# A nanobody against a DUF3108 domain protein

Our target is a DUF3108 domain-containing protein from a Gammaproteobacteria bacterium. The site we are looking at is mostly beta strand with a few adjoining loops, and it mixes aromatic, aliphatic and charged side chains.

Here is the target: MKKLIIIALVFLCQNSLSNENIIKNVEAKYIFYYKNMEAGKMTLKINTENNKIKISTVYDGNFLAELANRGYREEISHVEINQNIILPKKYMYKDGEESYQAIFNANKVEIIKKNTEPINLNTDEIIYDPISLLLLLMRTYPNFDTKYNVLSKKNIKIYNYNFKENASIKINKLQYHGYSAEYISGNKKNIFFFSKEHKNLMVSTRIMKKGKEKIRIDLSEIKFLN

And here is our starting binder, a nanobody: QVQLQESGGGLVQAGGSLRLSCAASGRITDIDTMGWYRQAPGKERELVATIIFGFGRAYADSVRGRFTIARDNAKNTVYLQMNSLNPEDTAVYYCNADIRVGDSDDFYDYWGQGTQVTVSS

Residues are numbered sequentially along each chain, without an antibody numbering scheme. Every structure and binding outcome here comes from computation, not experiment. Substitutions are always in the binder, and each variant is built on the best design so far and compared with it.

## Around the target's Y34 and K35

We begin with T33D+N96Y, which is likely an improvement. In CDR1, threonine 33 simply rests against target Y34. Aspartate keeps that contact, adds a hydrogen bond to it, and forms a salt bridge with target K214. In CDR3, asparagine 96 has no steady partner, whereas tyrosine reaches far enough to hydrogen-bond with target K35. Elsewhere, links to target A39 and K157 disappear. The new polar contacts may outweigh those losses, though we cannot divide the credit. We carry both substitutions forward.

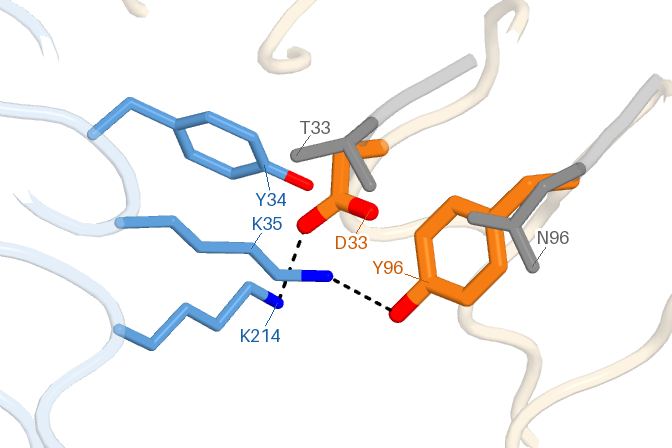
T33D+N96Y beside target Y34, K35 and K214, with old side chains in gray, new ones in orange and target residues in blue. In every panel, a dashed line is a polar contact in that particular model; the text follows the consensus of the predictions, so the two can differ.

## The CDR2 loop

Once F55M+G56T is introduced, the nanobody becomes a weaker binder in the prediction. Methionine keeps the phenylalanine's contacts with target F32 and R73 and adds Y59. Threonine, replacing a glycine with no steady partner, meets target F32 and hydrogen-bonds to the backbone of A39. Binder I52, however, loses F32. Perhaps a flexible chain fits here less well than a flat ring, but the contacts alone don't explain the decline. We keep neither change.

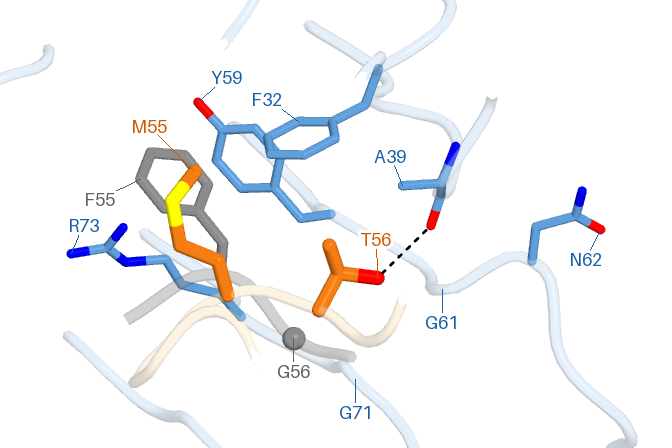
F55M+G56T with target F32, A39, Y59 and R73.

When you put R57K into the binder, predicted affinity for the target holds. Arginine lies against target N69, while lysine only grazes that residue and its surroundings. The positive charge is preserved, and the arginine's closer contact seems to be worth little. With nothing gained, R57 stays.

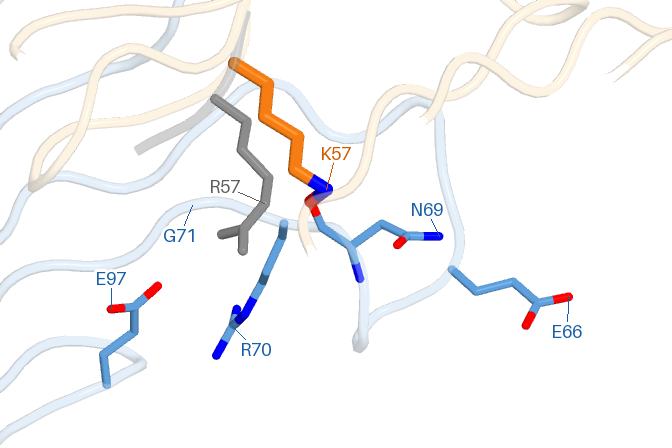
R57K near target E66, N69, R70 and G71.

Next, G56L: likely a better binder than the best design so far. Leucine puts a hydrophobic side chain against target F32, where glycine offers none. Its neighbors adjust, with binder F53 gaining target F32 and I215, and F55 trading F32 for G71. Binder Y96 loses its hydrogen bond to target K35. This substitution comes alone, so it earns the credit, plausibly by making a more complete hydrophobic cluster around F32. We carry L56 forward.

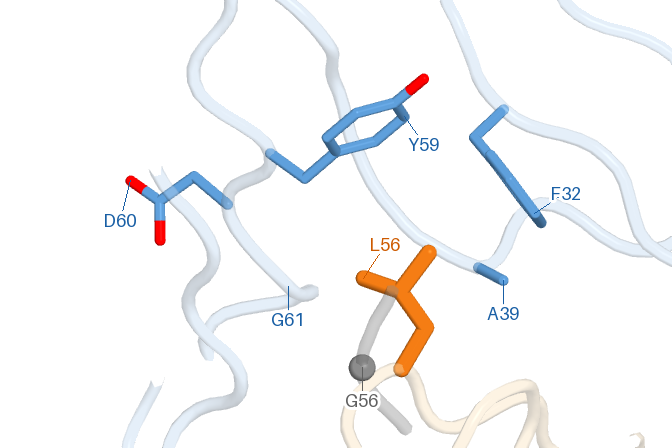
G56L among target F32, A39, Y59, D60 and G61.

With F55I+L56R, the modelled interaction with the target suffers badly. No reliable bound arrangement emerges, so we have no new contacts to read. We do know what is removed: a ring lying along target Y59, G71, Y72 and R73, and the leucine against F32. A shorter, branched residue may not cover that surface, and arginine may bring charge into a hydrophobic spot. We drop the pair.

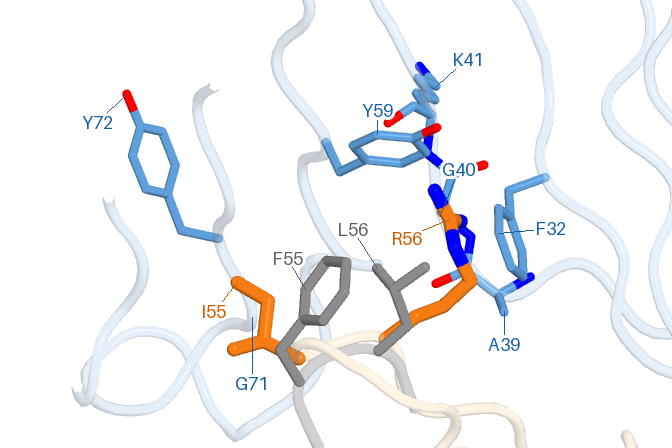
F55I+L56R laid onto the earlier design's pose, near target F32, A39, Y59, G71 and Y72.

## Charged residues and their hydrophobic neighbors

D32E+I52R is likely a major setback. Again, the model cannot place the binder with any certainty. In the best design so far, binder D32 pairs with target K188 and K214, and I52 nestles against target F32 and Y34. Glutamate keeps the charge but moves it outward, while arginine puts a long cation between aromatic rings and near lysines. The second looks more disruptive, though that is an inference. Both are set aside.

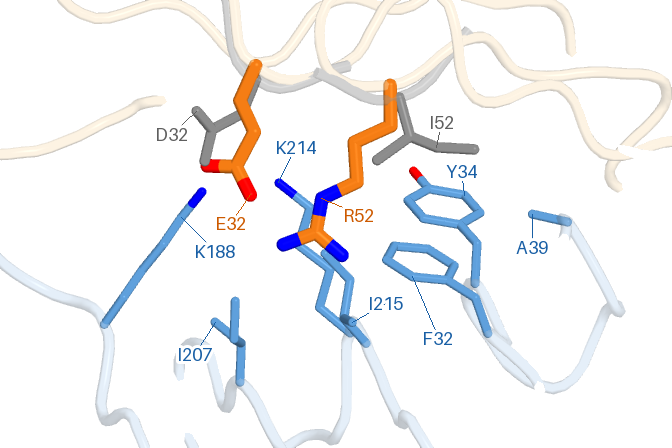
D32E+I52R laid onto the earlier design's pose, with target F32, Y34, K188 and K214.

With D98E+D109W in place, the nanobody is expected to become a much weaker binder. In CDR3, aspartate 98 bridges target K188, K209 and K214, and the longer glutamate misses K188. Aspartate 109 pairs with target K209, a salt bridge that tryptophan gives up to lean on K35. Binder I52 also loses target F32. These lysines seem to need well-placed negative charge, so we keep both aspartates.

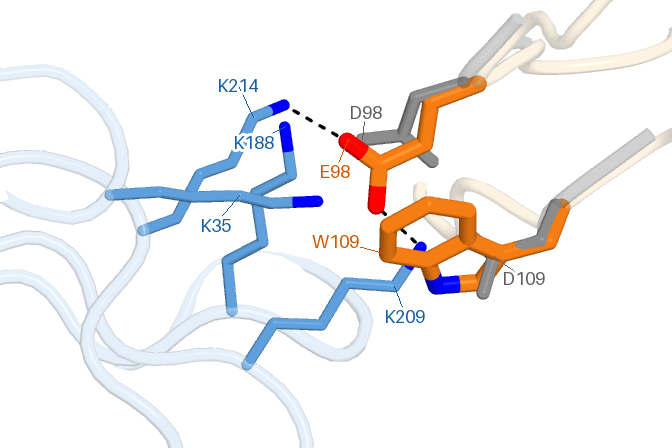
D98E+D109W with target K35, K188, K209 and K214.

Put in F53G+L56I, and computed affinity falls steeply. Binder F53 covers target F32 and I215, and glycine leaves that position without a lasting contact. Isoleucine 56 still meets target F32, as leucine does, and adds Y59. But the binder shifts on the target, and its F55 loses Y72. Removing a ring from the hydrophobic cluster is a plausible cause, although isoleucine's different branching could contribute. We move on without them.

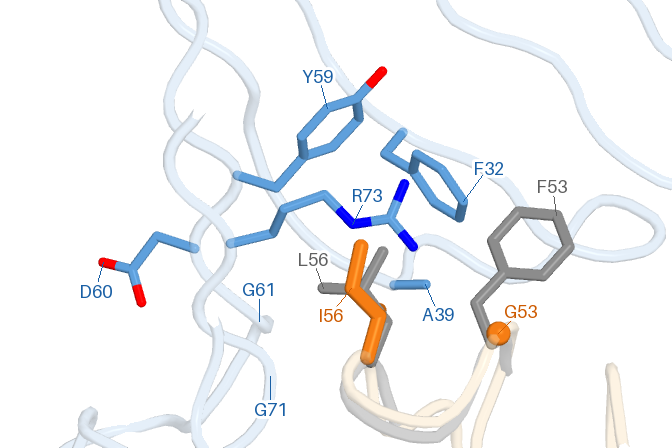
F53G+L56I with target F32, A39, Y59 and R73.

## Position 33 and its surroundings

Now D33F+F53I: likely a poorer binder than the best design so far. Phenylalanine 33 lies against target Y34, K214 and I215, but gives up the aspartate's hydrogen bond and salt bridge. Isoleucine 53 keeps target F32 and loses I215. Binder D98 also lets go of target K214. This is another decline with the ring at 53 removed, which makes that change a suspect without clearing the other. Neither is kept.

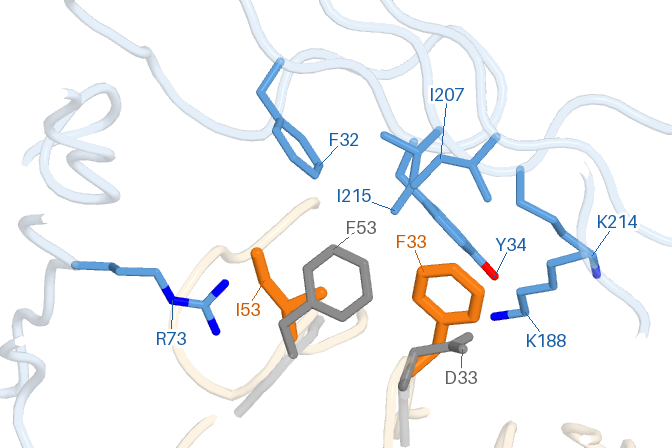
D33F+F53I with target F32, Y34, K214 and I215.

The predicted interaction between the target and the D33I+Y108F variant is essentially unaffected. Isoleucine keeps the contact with target Y34 without the aspartate's polar bonds, and the D98 bridge to target K214 goes too. In CDR3, position 108 merely brushes target K209 with either ring. So negative charge at 33 looks dispensable, and the best design so far stands.

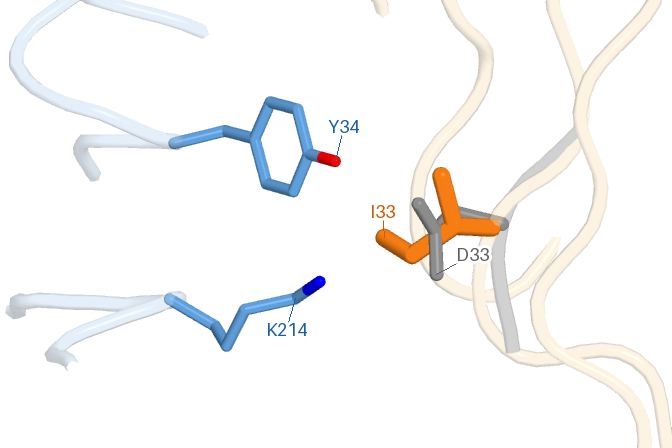
D33I beside target Y34 and K214.

D33T+F107W is likely a wash. Restoring the original threonine leaves position 33 with only its packing against target Y34. Tryptophan 107 does just what phenylalanine does, resting on target K188 while its backbone hydrogen-bonds to N187 and K209. Binder D109 picks up target K210. Backbone bonds need no particular side chain, which may explain why the larger ring is tolerated. We adopt neither substitution.

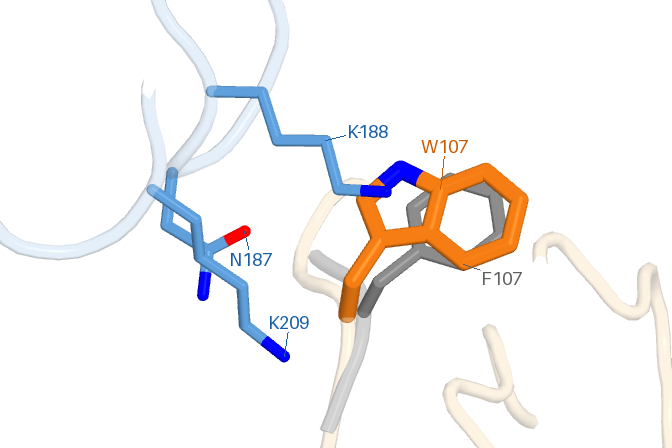
F107W with target N187, K188 and K209.

## Across the CDR loops

Once L56Y+Y96W goes in, the model makes the nanobody a weaker binder. Tyrosine 56 keeps the leucine's contact with target F32, adds Y59 and hydrogen-bonds to R73. But look at its neighbors: binder I52 and F53 both lose target F32, and F55 loses Y59. The larger ring may be crowding them out. Position 96 only skims target Y34 and K35, as either tyrosine or tryptophan. We stay with L56 and Y96.

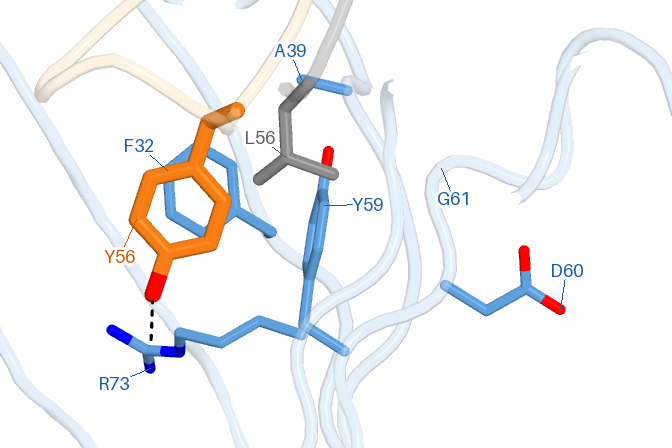
L56Y with target F32, Y59 and R73.

When you introduce L56E+Y96P, predicted affinity drops sharply, and no dependable complex is found. Glutamate puts a charge where leucine meets target F32. Proline replaces a tyrosine that hardly engages the target, but it restricts the backbone and could distort the base of CDR3. Either could be responsible, and both are discarded.

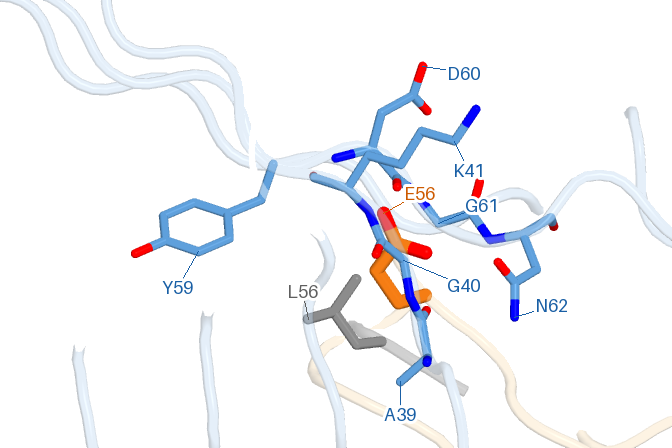
L56E laid onto the earlier design's pose, near target A39, K41, Y59 and D60.

Then D33N+D106E: likely on par with the best design so far. Asparagine 33 preserves the hydrogen bond and packing with target Y34, but cannot form the salt bridge with K214. In CDR3, glutamate 106 lies against target G186 and N187 and loses the aspartate's hydrogen bond to the N187 backbone. Neither lost bond appears decisive, and we leave the design as it is.

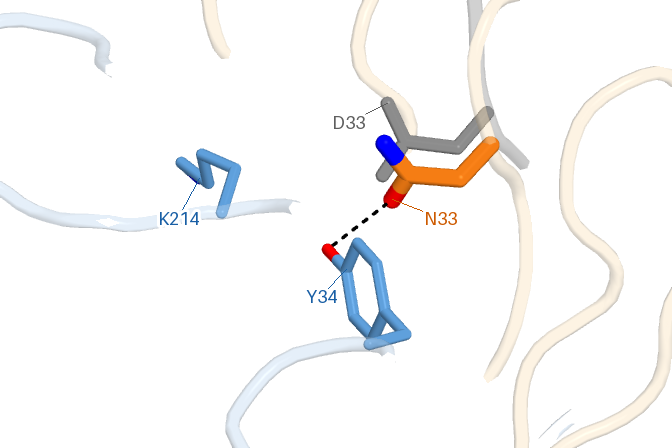
D33N beside target Y34 and K214.

With Y96D, the computed interaction is about unchanged. Tyrosine has only a glancing contact with target Y34 and K35, and aspartate finds no consistent partner, even with that lysine nearby. In this design, position 96 seems to contribute little directly. Y96 remains.

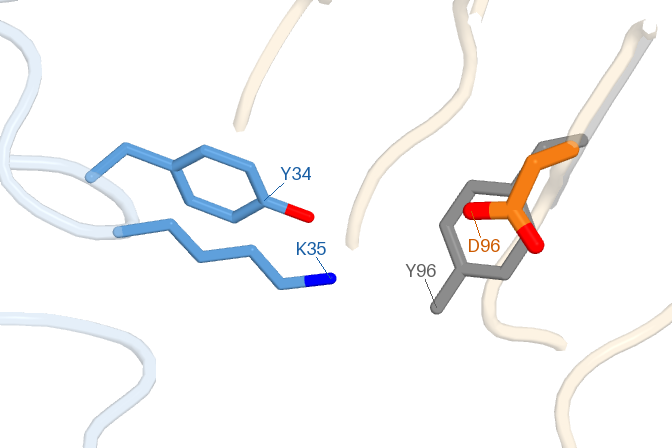
Y96D near target Y34 and K35.

F55R+D98L is likely a severe setback. The prediction settles on no trustworthy binding mode. Arginine replaces the ring that spans target Y59 through to R73, and may be repelled by that target arginine. Leucine removes the charge that pairs with target K188, K209 and K214. Two regions are disturbed at once, so we cannot apportion the damage, and we keep neither change.

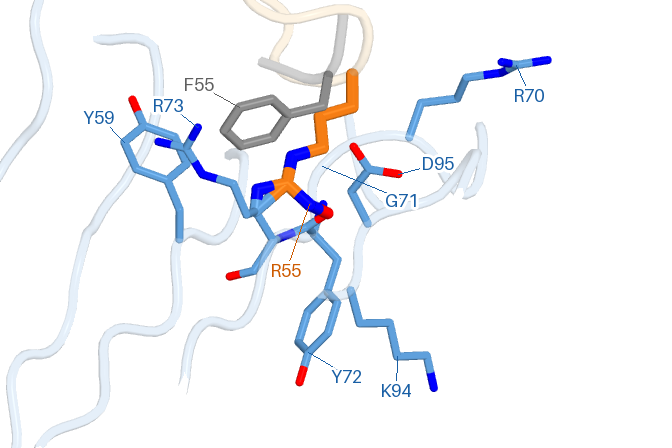
F55R laid onto the earlier design's pose, with target Y59, G71, Y72 and R73.

Once D33Y+D106N is introduced, the nanobody is predicted to become a tighter binder. Tyrosine 33 trades the aspartate's polar bonds for contact with target Y34, K214 and I215. Asparagine 106 keeps the aspartate's packing and backbone hydrogen bond with target N187. Some links fade, including binder D98 to target K214. Broader coverage by the ring may explain the gain. Phenylalanine reaches the same residues in a variant that fares worse, but that one also lacks F53. We cannot isolate either substitution here, and we keep both.

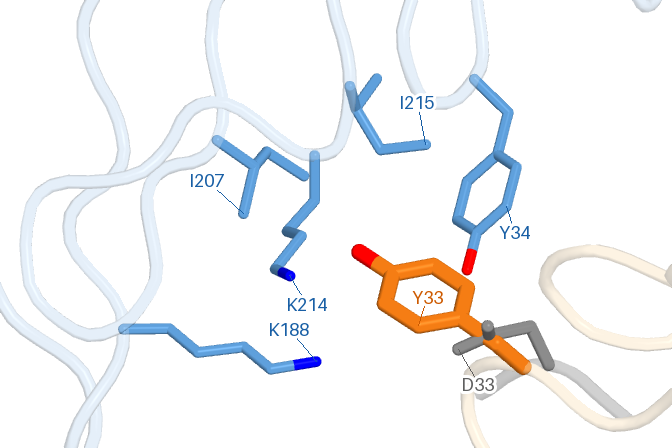
D33Y with target Y34, K188, I207, K214 and I215.

## The whole interface

That last variant is our best overall. It differs from the start by T33Y+G56L+N96Y+D106N, and it is predicted to bind far better, with a confidently modelled interface.

Here is its sequence: QVQLQESGGGLVQAGGSLRLSCAASGRITDIDYMGWYRQAPGKERELVATIIFGFLRAYADSVRGRFTIARDNAKNTVYLQMNSLNPEDTAVYYCYADIRVGDSDNFYDYWGQGTQVTVSS

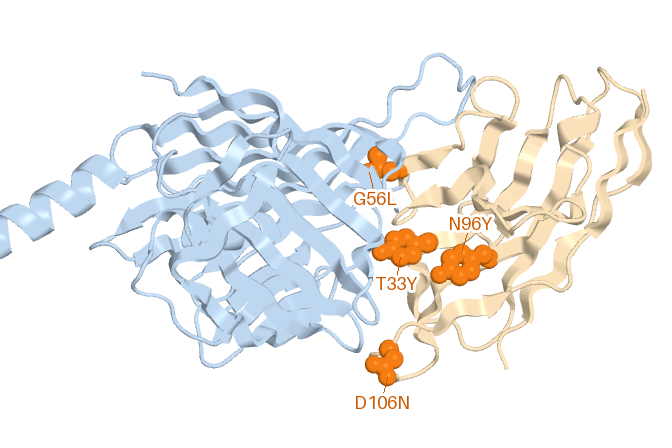
The final complex, with the target in pale blue, the binder in pale orange and side chains that differ from the start as orange spheres.

So what does this target want? The predictions favor hydrophobic cover over its F32, Y34 and I215, supplied by binder I52, F53 and L56, with F55 extending along target Y59, G71, Y72 and R73. Leucine at 56 is the one gain traced to a single substitution. Position 33 accepts several side chains that touch target Y34, and the best design has a tyrosine that also reaches I215.

Beside that patch, the predictions favor short acidic side chains at binder 32, 98 and 109, facing target K188 and K209. The CDR3 backbone at 107 bonds to target N187 and K209, with either phenylalanine or tryptophan there. Positions 57, 96, 106 and 108 tolerate at least some change.

The things to avoid come from paired substitutions, so they are less certain. The predictions disfavor charge at 52, 55 or 56, loss of the rings at 53 or 55, a bulky ring at 56, proline at 96, and lengthening or removing the aspartates that face the target's lysines.